# A nanobody against a response regulatory domain

The target was a response regulatory domain-containing protein from Gammaproteobacteria.

Target sequence: MSDVAPTLLAIVELGGYPNLTPLYRSLGFEVEVVASQRKAQAALKRRIPDVIVAEYNFQSDFRDRTSNLETLMARLQRHPEVKVICFYQSEYRHKLDAMTARFPVFEAIAFPIEPARVEAALRRAVTPSD

Starting nanobody, numbered sequentially along the chain: QVQLVESGGGLVQPGGSLRLSCAASGFDFDDYGMNWVRQPPGKGLEWVSAINDDGEYTYYADSVEGRFTIIRDNDKKMVYLQMTSLKTEDTAVYYCARVNIDEDSSGYYTLGPEGQGTQVTVSS

Predicted structure:
């Protein structure tokens, strides 16, 4: 049995879903919550978490048709052990699939966010694989 | 304490323009994305636009895309909403907001208004 609690970084940029920090702690995680991708990058410099929970935000913009997660996922290629769970709007599933073809995530969960689905994903994330 | 002070609202005709301002204090402004939300008469809050912490990414509701531009100035701790081609359905009180990640919140990560807002009225 490890003496070290698993760590979770929650990146809550836009919100609009239940505050999941009590759930994360009930599952035994040491939790850090940040409100931006820049703060997430700073947190990664200090410590690589076991799990990242993030939002996938994609907005069509005449100047830039990209998502908020591509820089994060590119950095995490150096840390393939990190399990990323992302929350997405179903209307952007096609765009998410294009990103995850290049940058796989551990699990993607569609809005509306149900805490039970997040809990199930987190239990799988911390379960040792064979 | 978080303080957000909105200004720049007024009465305009359809097709007109306004620039809203939001002055932020009481938190590490550079560490948060900022949002505009609005409350039309007799209705609930409606998300309008967002900008990430360094301004690299902007997001818009479909109803305002192409007409509104969100801008931030981190040195001055300001966020702006440049509105053009205004329509009567844009009539609302406009609030700037940031996500609330406090553990003592109402059980949701929400974009709650902190200030009094600024009234925009688009009328012939």
């Amino acid at each position: 049995m490890s003496d070290v609690a698993p760590t979770l970084l929650a990146i809550v940029e836009l919100g609009g879903y239940p505050n999941l920090t009590p759930l994360y702690r009930s599952l035994g995680f040491e939790v850090e919550v940040v409100a931006s991708q820049r703060k997430a990058q700073a947190a990664l410099k200090r410590r690589i978490p076991d799990v990242i929970v993030a939002e996938y935000n994609f907005q069509s913009d005449f100047r830039d048709r990209t998502s908020n997660l591509e820089t994060l996922m590119a950095r995490l290629q150096r840390h393939p052990e990190v399990k990323v769970i992302c929350f997405y709007q179903s209307e952007y599933r096609h765009k998410l699939d294009a990103m995850t073809a290049r940058f796989p995530v551990f699990e993607a969960i569609a809005f509306p966010i149900e805490p039970a689905r997040v809990e199930a994903a987190l239990r799988r994330a911390v379960t040792p694989s064979d | 304490q978080v303080q957000l002070v909105e200004s720049g609202g007024g009465l305009v005709q359809p097709g007109g323009s306004l620039r809203l301002s939001c002055a932020a204090s009481g938190f590490d402004f550079d560490d948060y994305g900022m949002n505009w939300v609005r409350q039309p008469p007799g209705k609930g809050l409606e998300w309008v636009s967002a900008i990430n912490d360094d301004g690299e990414y902007t997001y818009y509701a479909d109803s305002v895309e192409g007409r509104f531009t969100i801008i931030r100035d981190n040195d001055k701790k300001m966020v702006y909403l440049q509105m053009t081609s205004l329509k009567t359905e844009d009539t609302a009180v406009y609030y700037c907001a940031r996500v609330n990640i406090d553990e003592d919140s109402s059980g949701y990560y929400t974009l709650g208004p902190e200030g009094q807002g600024t009234q925009v009225t688009v009328s012939s």

Every structure and binding effect here came from computation, and none was measured.

## Around target Ala35 and Arg38

We began with p.Gly33Ala/p.Leu111Val in the binder, and predicted affinity rose. Gly33 had grazed target Ala35, whereas alanine also reached toward Glu13 and Leu14. Position 111 kept its light contact with target Leu14. Elsewhere, binder Tyr57 and Tyr59 settled against target Ser67 and Leu14, respectively, and binder Thr58 gained a backbone hydrogen bond to target Gln59. The pair may have improved the overall fit, and this mutant became the incumbent, the design to build on.

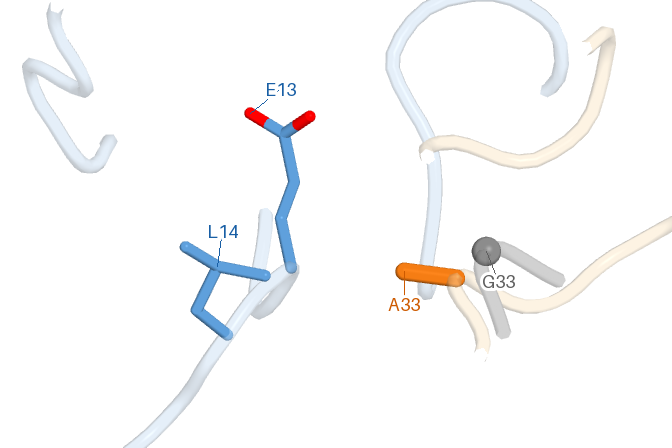
The p.Gly33Ala site near target Glu13 and Leu14, with the old residue gray, the new one orange and the target blue. Dashes in these pictures mark polar contacts in a single prediction; only those that persist from model to model count as bonds in the text.

With p.Asp53Glu/p.Tyr109Arg, predicted affinity hardly moved. Glu53 traded aspartate's salt bridge to target Arg38 and hydrogen bond to Ser36 for bonds to the Gln37 and Arg38 backbone, while approaching the like-charged target Glu13. Arg109 kept tyrosine's backbone bonds, lost packing against target Tyr17 and Pro18, and bonded to Thr21. Binder Glu56 also gained a salt bridge to target Arg65. Gains and losses perhaps cancelled, and the incumbent stayed.

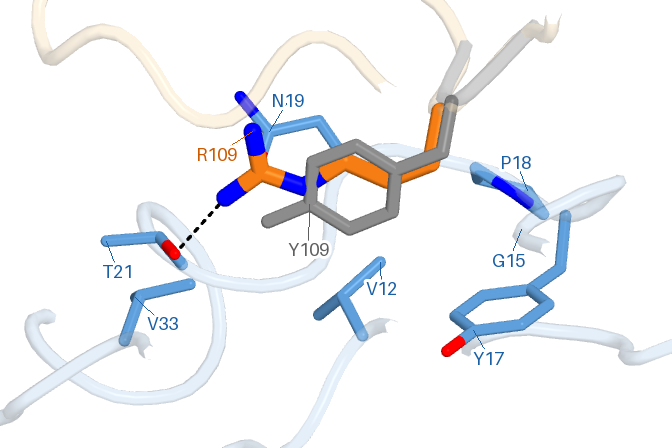
The p.Tyr109Arg site, with target residues including Val12, Tyr17, Asn19 and Thr21.

The mutant p.Asp30Gly/p.Asp53Thr was predicted to destabilize the complex severely. Both aspartates had held target Arg38, Asp30 through a backbone hydrogen bond and Asp53 through a salt bridge. Both links vanished, and Thr53 rested against target Ser36 without the old hydrogen bond. Removing two acids beside a basic patch was the likely cost, though their shares could not be separated.

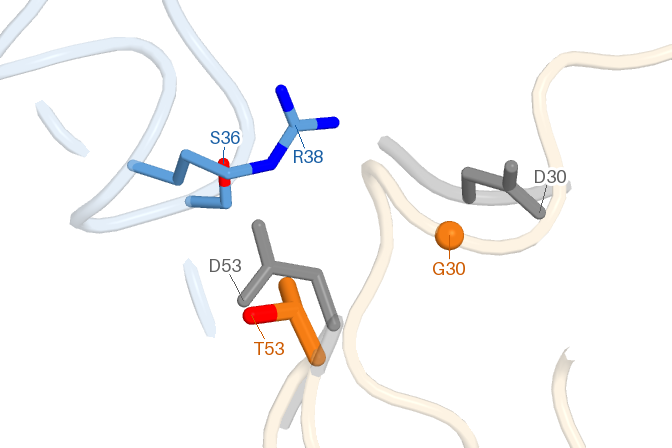
The mutations p.Asp30Gly/p.Asp53Thr beside target Ser36 and Arg38.

Next came p.Val99Ala/p.Ile101Asn, which the calculation strongly disfavored. Ile101 had lain across target Val12, Val33, Val34 and Ala35, and asparagine kept only Val12. Position 99 had only faint contacts before and after, while binder Tyr32 lost its packing against target Ala35. A polar amide probably suited this hydrophobic surface poorly, although the alanine may have contributed.

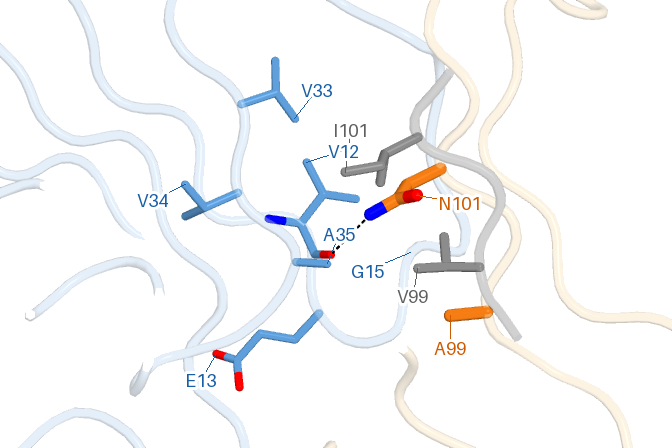
The mutations p.Val99Ala/p.Ile101Asn, with target residues including Val12, Val33, Val34 and Ala35.

On its own, p.Asp53Lys made the nanobody far less likely to bind, by the model. Aspartate had bonded to target Ser36 and paired with Arg38. The mutant could not be placed reliably, so we had no new contacts to read. Repulsion between lysine and target Arg38 and Lys39 was a reasonable guess.

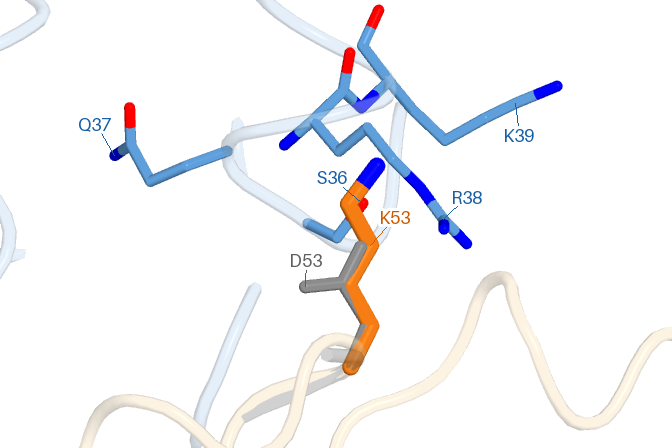
The p.Asp53Lys mutant laid onto the incumbent's pose, near target Ser36, Gln37, Arg38 and Lys39.

For p.Ala33Gly/p.Gly107Lys, predicted affinity fell sharply. Position 33 lost its slight touch on target Leu14, and Lys107 lacked the backbone hydrogen bond that glycine had made with target Asn19. The binder shifted, gaining salt bridges to target Arg38 and Lys39 but losing packing against Ala35 and Ser67. The missing methyl, the loss of glycine's backbone freedom at 107, or both could have been responsible.

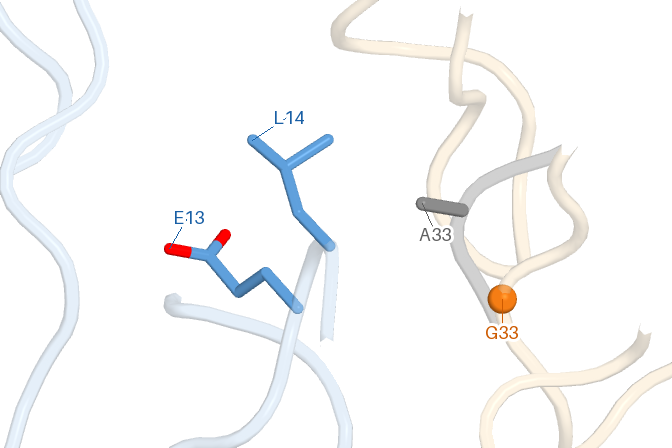
The p.Ala33Gly site beside target Glu13 and Leu14.

## CDR2 and CDR3 against the target's loops

The calculation favored p.Glu56Gly/p.Tyr57Phe. Position 56 only brushed target Gln59 either way. Phe57 kept tyrosine's contacts with target Gln59, Ser67 and Asn68, and added Thr66. Perhaps the ring sat closer without its hydroxyl, or glycine eased the turn beside it. Both mutations were carried forward in the new incumbent.

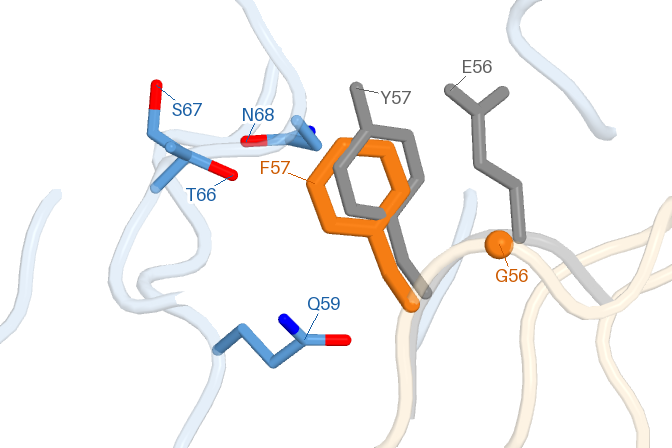
The mutations p.Glu56Gly/p.Tyr57Phe with target Gln59, Thr66, Ser67 and Asn68.

The mutant p.Ile101Val/p.Tyr108Leu was predicted to bind more weakly than that incumbent. Valine, one carbon smaller, held target Val12 and Val33 but let go of Ala35. Leu108 kept target Pro18, without the ring's contacts to Gly16 and Tyr17. Thinner packing was a plausible cause, but this pair alone could not tell us which site mattered.

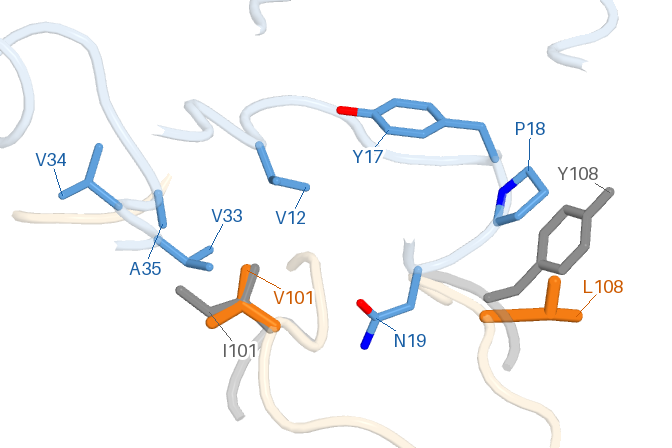
The mutations p.Ile101Val/p.Tyr108Leu, with target residues including Val12, Tyr17, Pro18, Val33 and Ala35.

Then p.Thr110Tyr was predicted to destabilize the complex. Neither residue made lasting contact with the target, so the effect was presumably indirect. Binder Tyr108 gained a hydrogen bond to the backbone of target Gly16, but binder Tyr109 came away from target Pro18, and binder Asp30 lost its bond to target Arg38.

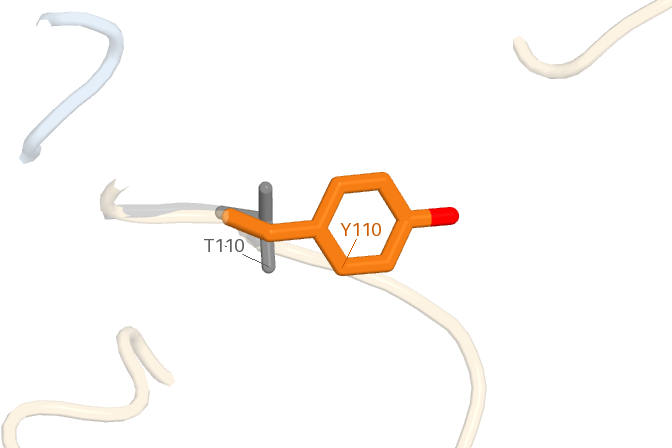
The p.Thr110Tyr site, with no target residue near enough to draw.

With p.Tyr108Trp/p.Tyr109Asp, the nanobody was about as likely to bind, by the model. That may surprise you, because the tyrosines had covered target Gly16 through Asn19, and their replacements merely skimmed that loop, with backbone hydrogen bonds lost too. New contacts, including binder Ala50 against target Leu14 and binder Tyr60 against target Ser60, may have compensated. The incumbent remained.

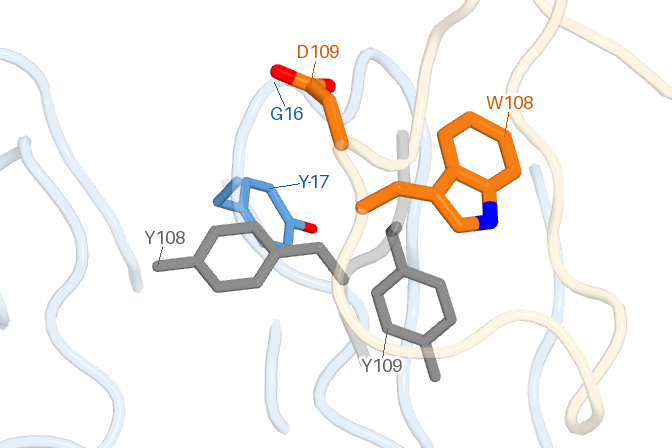
The mutations p.Tyr108Trp/p.Tyr109Asp near target Gly16 and Tyr17, with the old binder laid onto the new pose.

The single mutation p.Tyr108Asp left predicted affinity essentially level and was not kept. Aspartate retained target Pro18 while giving up Gly16 and Tyr17, just as leucine had. The ring therefore seemed dispensable, which cast suspicion on Val101 in the earlier pair.

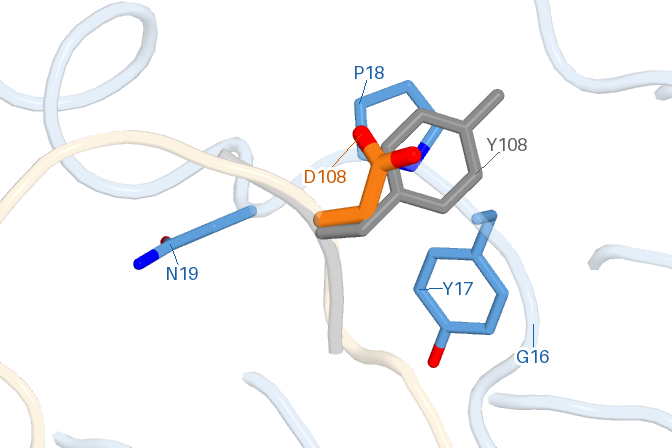
The p.Tyr108Asp site with target Gly16, Tyr17, Pro18 and Asn19.

Back in CDR2, p.Tyr59Leu lowered predicted affinity. Tyrosine had pressed against target Leu14, Asn57, Phe58 and Gln59, spanning two loops. Leucine lost Asn57 and made only glancing contact with the rest, suggesting that this site needed the reach and flat face of a ring.

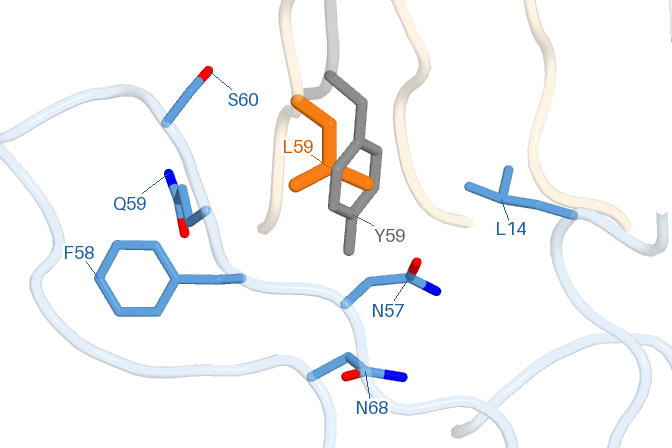
The p.Tyr59Leu site, with target residues including Leu14, Asn57, Phe58 and Gln59.

The pair p.Gly56Ser/p.Tyr109Met was disfavored by the calculation. Serine, like glycine, scarcely met target Gln59. Met109 preserved the backbone bonds but lost packing against target Tyr17 and Pro18 and the hydrogen bond to Asn19. Yet mutants carrying arginine or aspartate there had lost packing without a net penalty, so these contacts did not settle the cause. Losing glycine's flexibility at 56 may also have mattered.

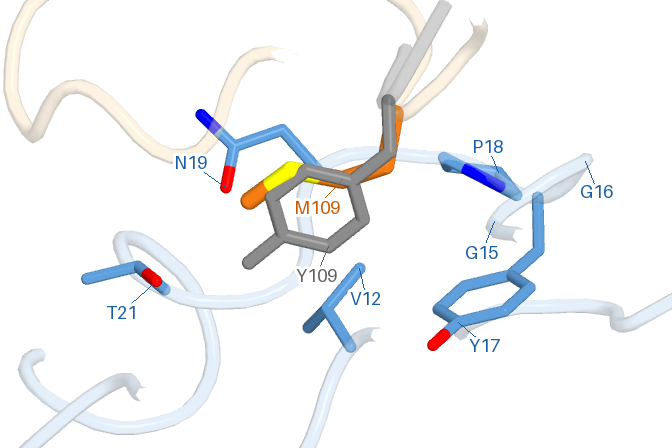
The p.Tyr109Met site, with target residues including Val12, Tyr17, Pro18 and Asn19.

## Around target Val12 and Leu14

The mutant p.Ile101Phe was predicted to bind more tightly. Phenylalanine covered the same target residues as isoleucine, Val12, Val33 and Ala35, while binder Ala50 and Val99 now nestled against target Leu14. A larger hydrophobic group plausibly filled this surface better, consistent with the losses in mutants carrying valine or asparagine. This became the incumbent.

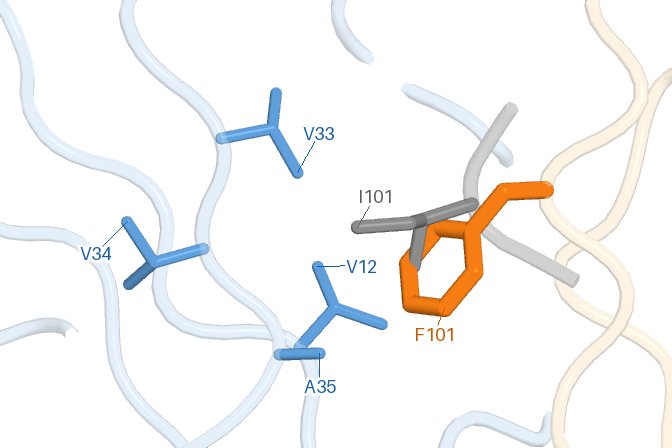
The p.Ile101Phe site with target Val12, Val33, Val34 and Ala35.

With p.Thr110Tyr/p.Val111Leu, predicted affinity fell. Position 110 again had no stable partner on the target. Val111 had lightly touched target Leu14, and leucine also edged toward Gly15 and Gly16. These contacts explained little, and since Tyr110 had been disfavored alone, we could not assign the loss to leucine.

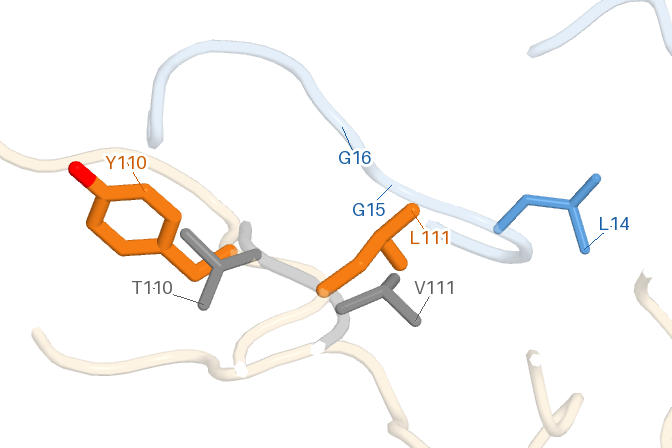
The mutations p.Thr110Tyr/p.Val111Leu near target Leu14, Gly15 and Gly16.

## The whole interface

The best design overall carried p.Gly33Ala/p.Glu56Gly/p.Tyr57Phe/p.Ile101Phe/p.Leu111Val and was predicted to bind far more tightly than the start, with a confidently modelled interface.

Final sequence: QVQLVESGGGLVQPGGSLRLSCAASGFDFDDYAMNWVRQPPGKGLEWVSAINDDGGFTYYADSVEGRFTIIRDNDKKMVYLQMTSLKTEDTAVYYCARVNFDEDSSGYYTVGPEGQGTQVTVSS

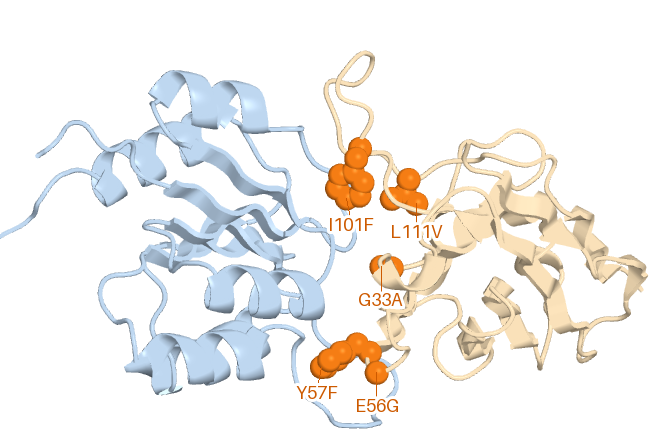
The final complex, with the target pale blue, the binder pale orange and side chains differing from the start as orange spheres.

So what did this target want? The predictions favored aromatic side chains at two binder positions, each tested alone: Phe101 on target Val12, Val33 and Ala35, and Tyr59 between target Leu14 and the loop around Phe58. They also favored acidic residues facing target Arg38 and Lys39, supplied by binder Asp30, Asp53 and the untested Asp31. At 53, negative charge seemed more important than one particular salt bridge, since a mutant with glutamate held level.

Binder Ala33 with Val111, and Gly56 with Phe57, were favored as pairs. Binder Gly107 and Tyr109 bonded to the backbone of the target's Gly16 to Asn19 loop, although side chains at 108 and, less certainly, 109 tolerated change.

The predictions argued against lysine at binder position 53, leucine at 59 and tyrosine at 110. On the weaker evidence of paired mutations, they also discouraged a smaller or polar residue at 101, removing the acids at 30 and 53 together, and combining Gly33 with Lys107.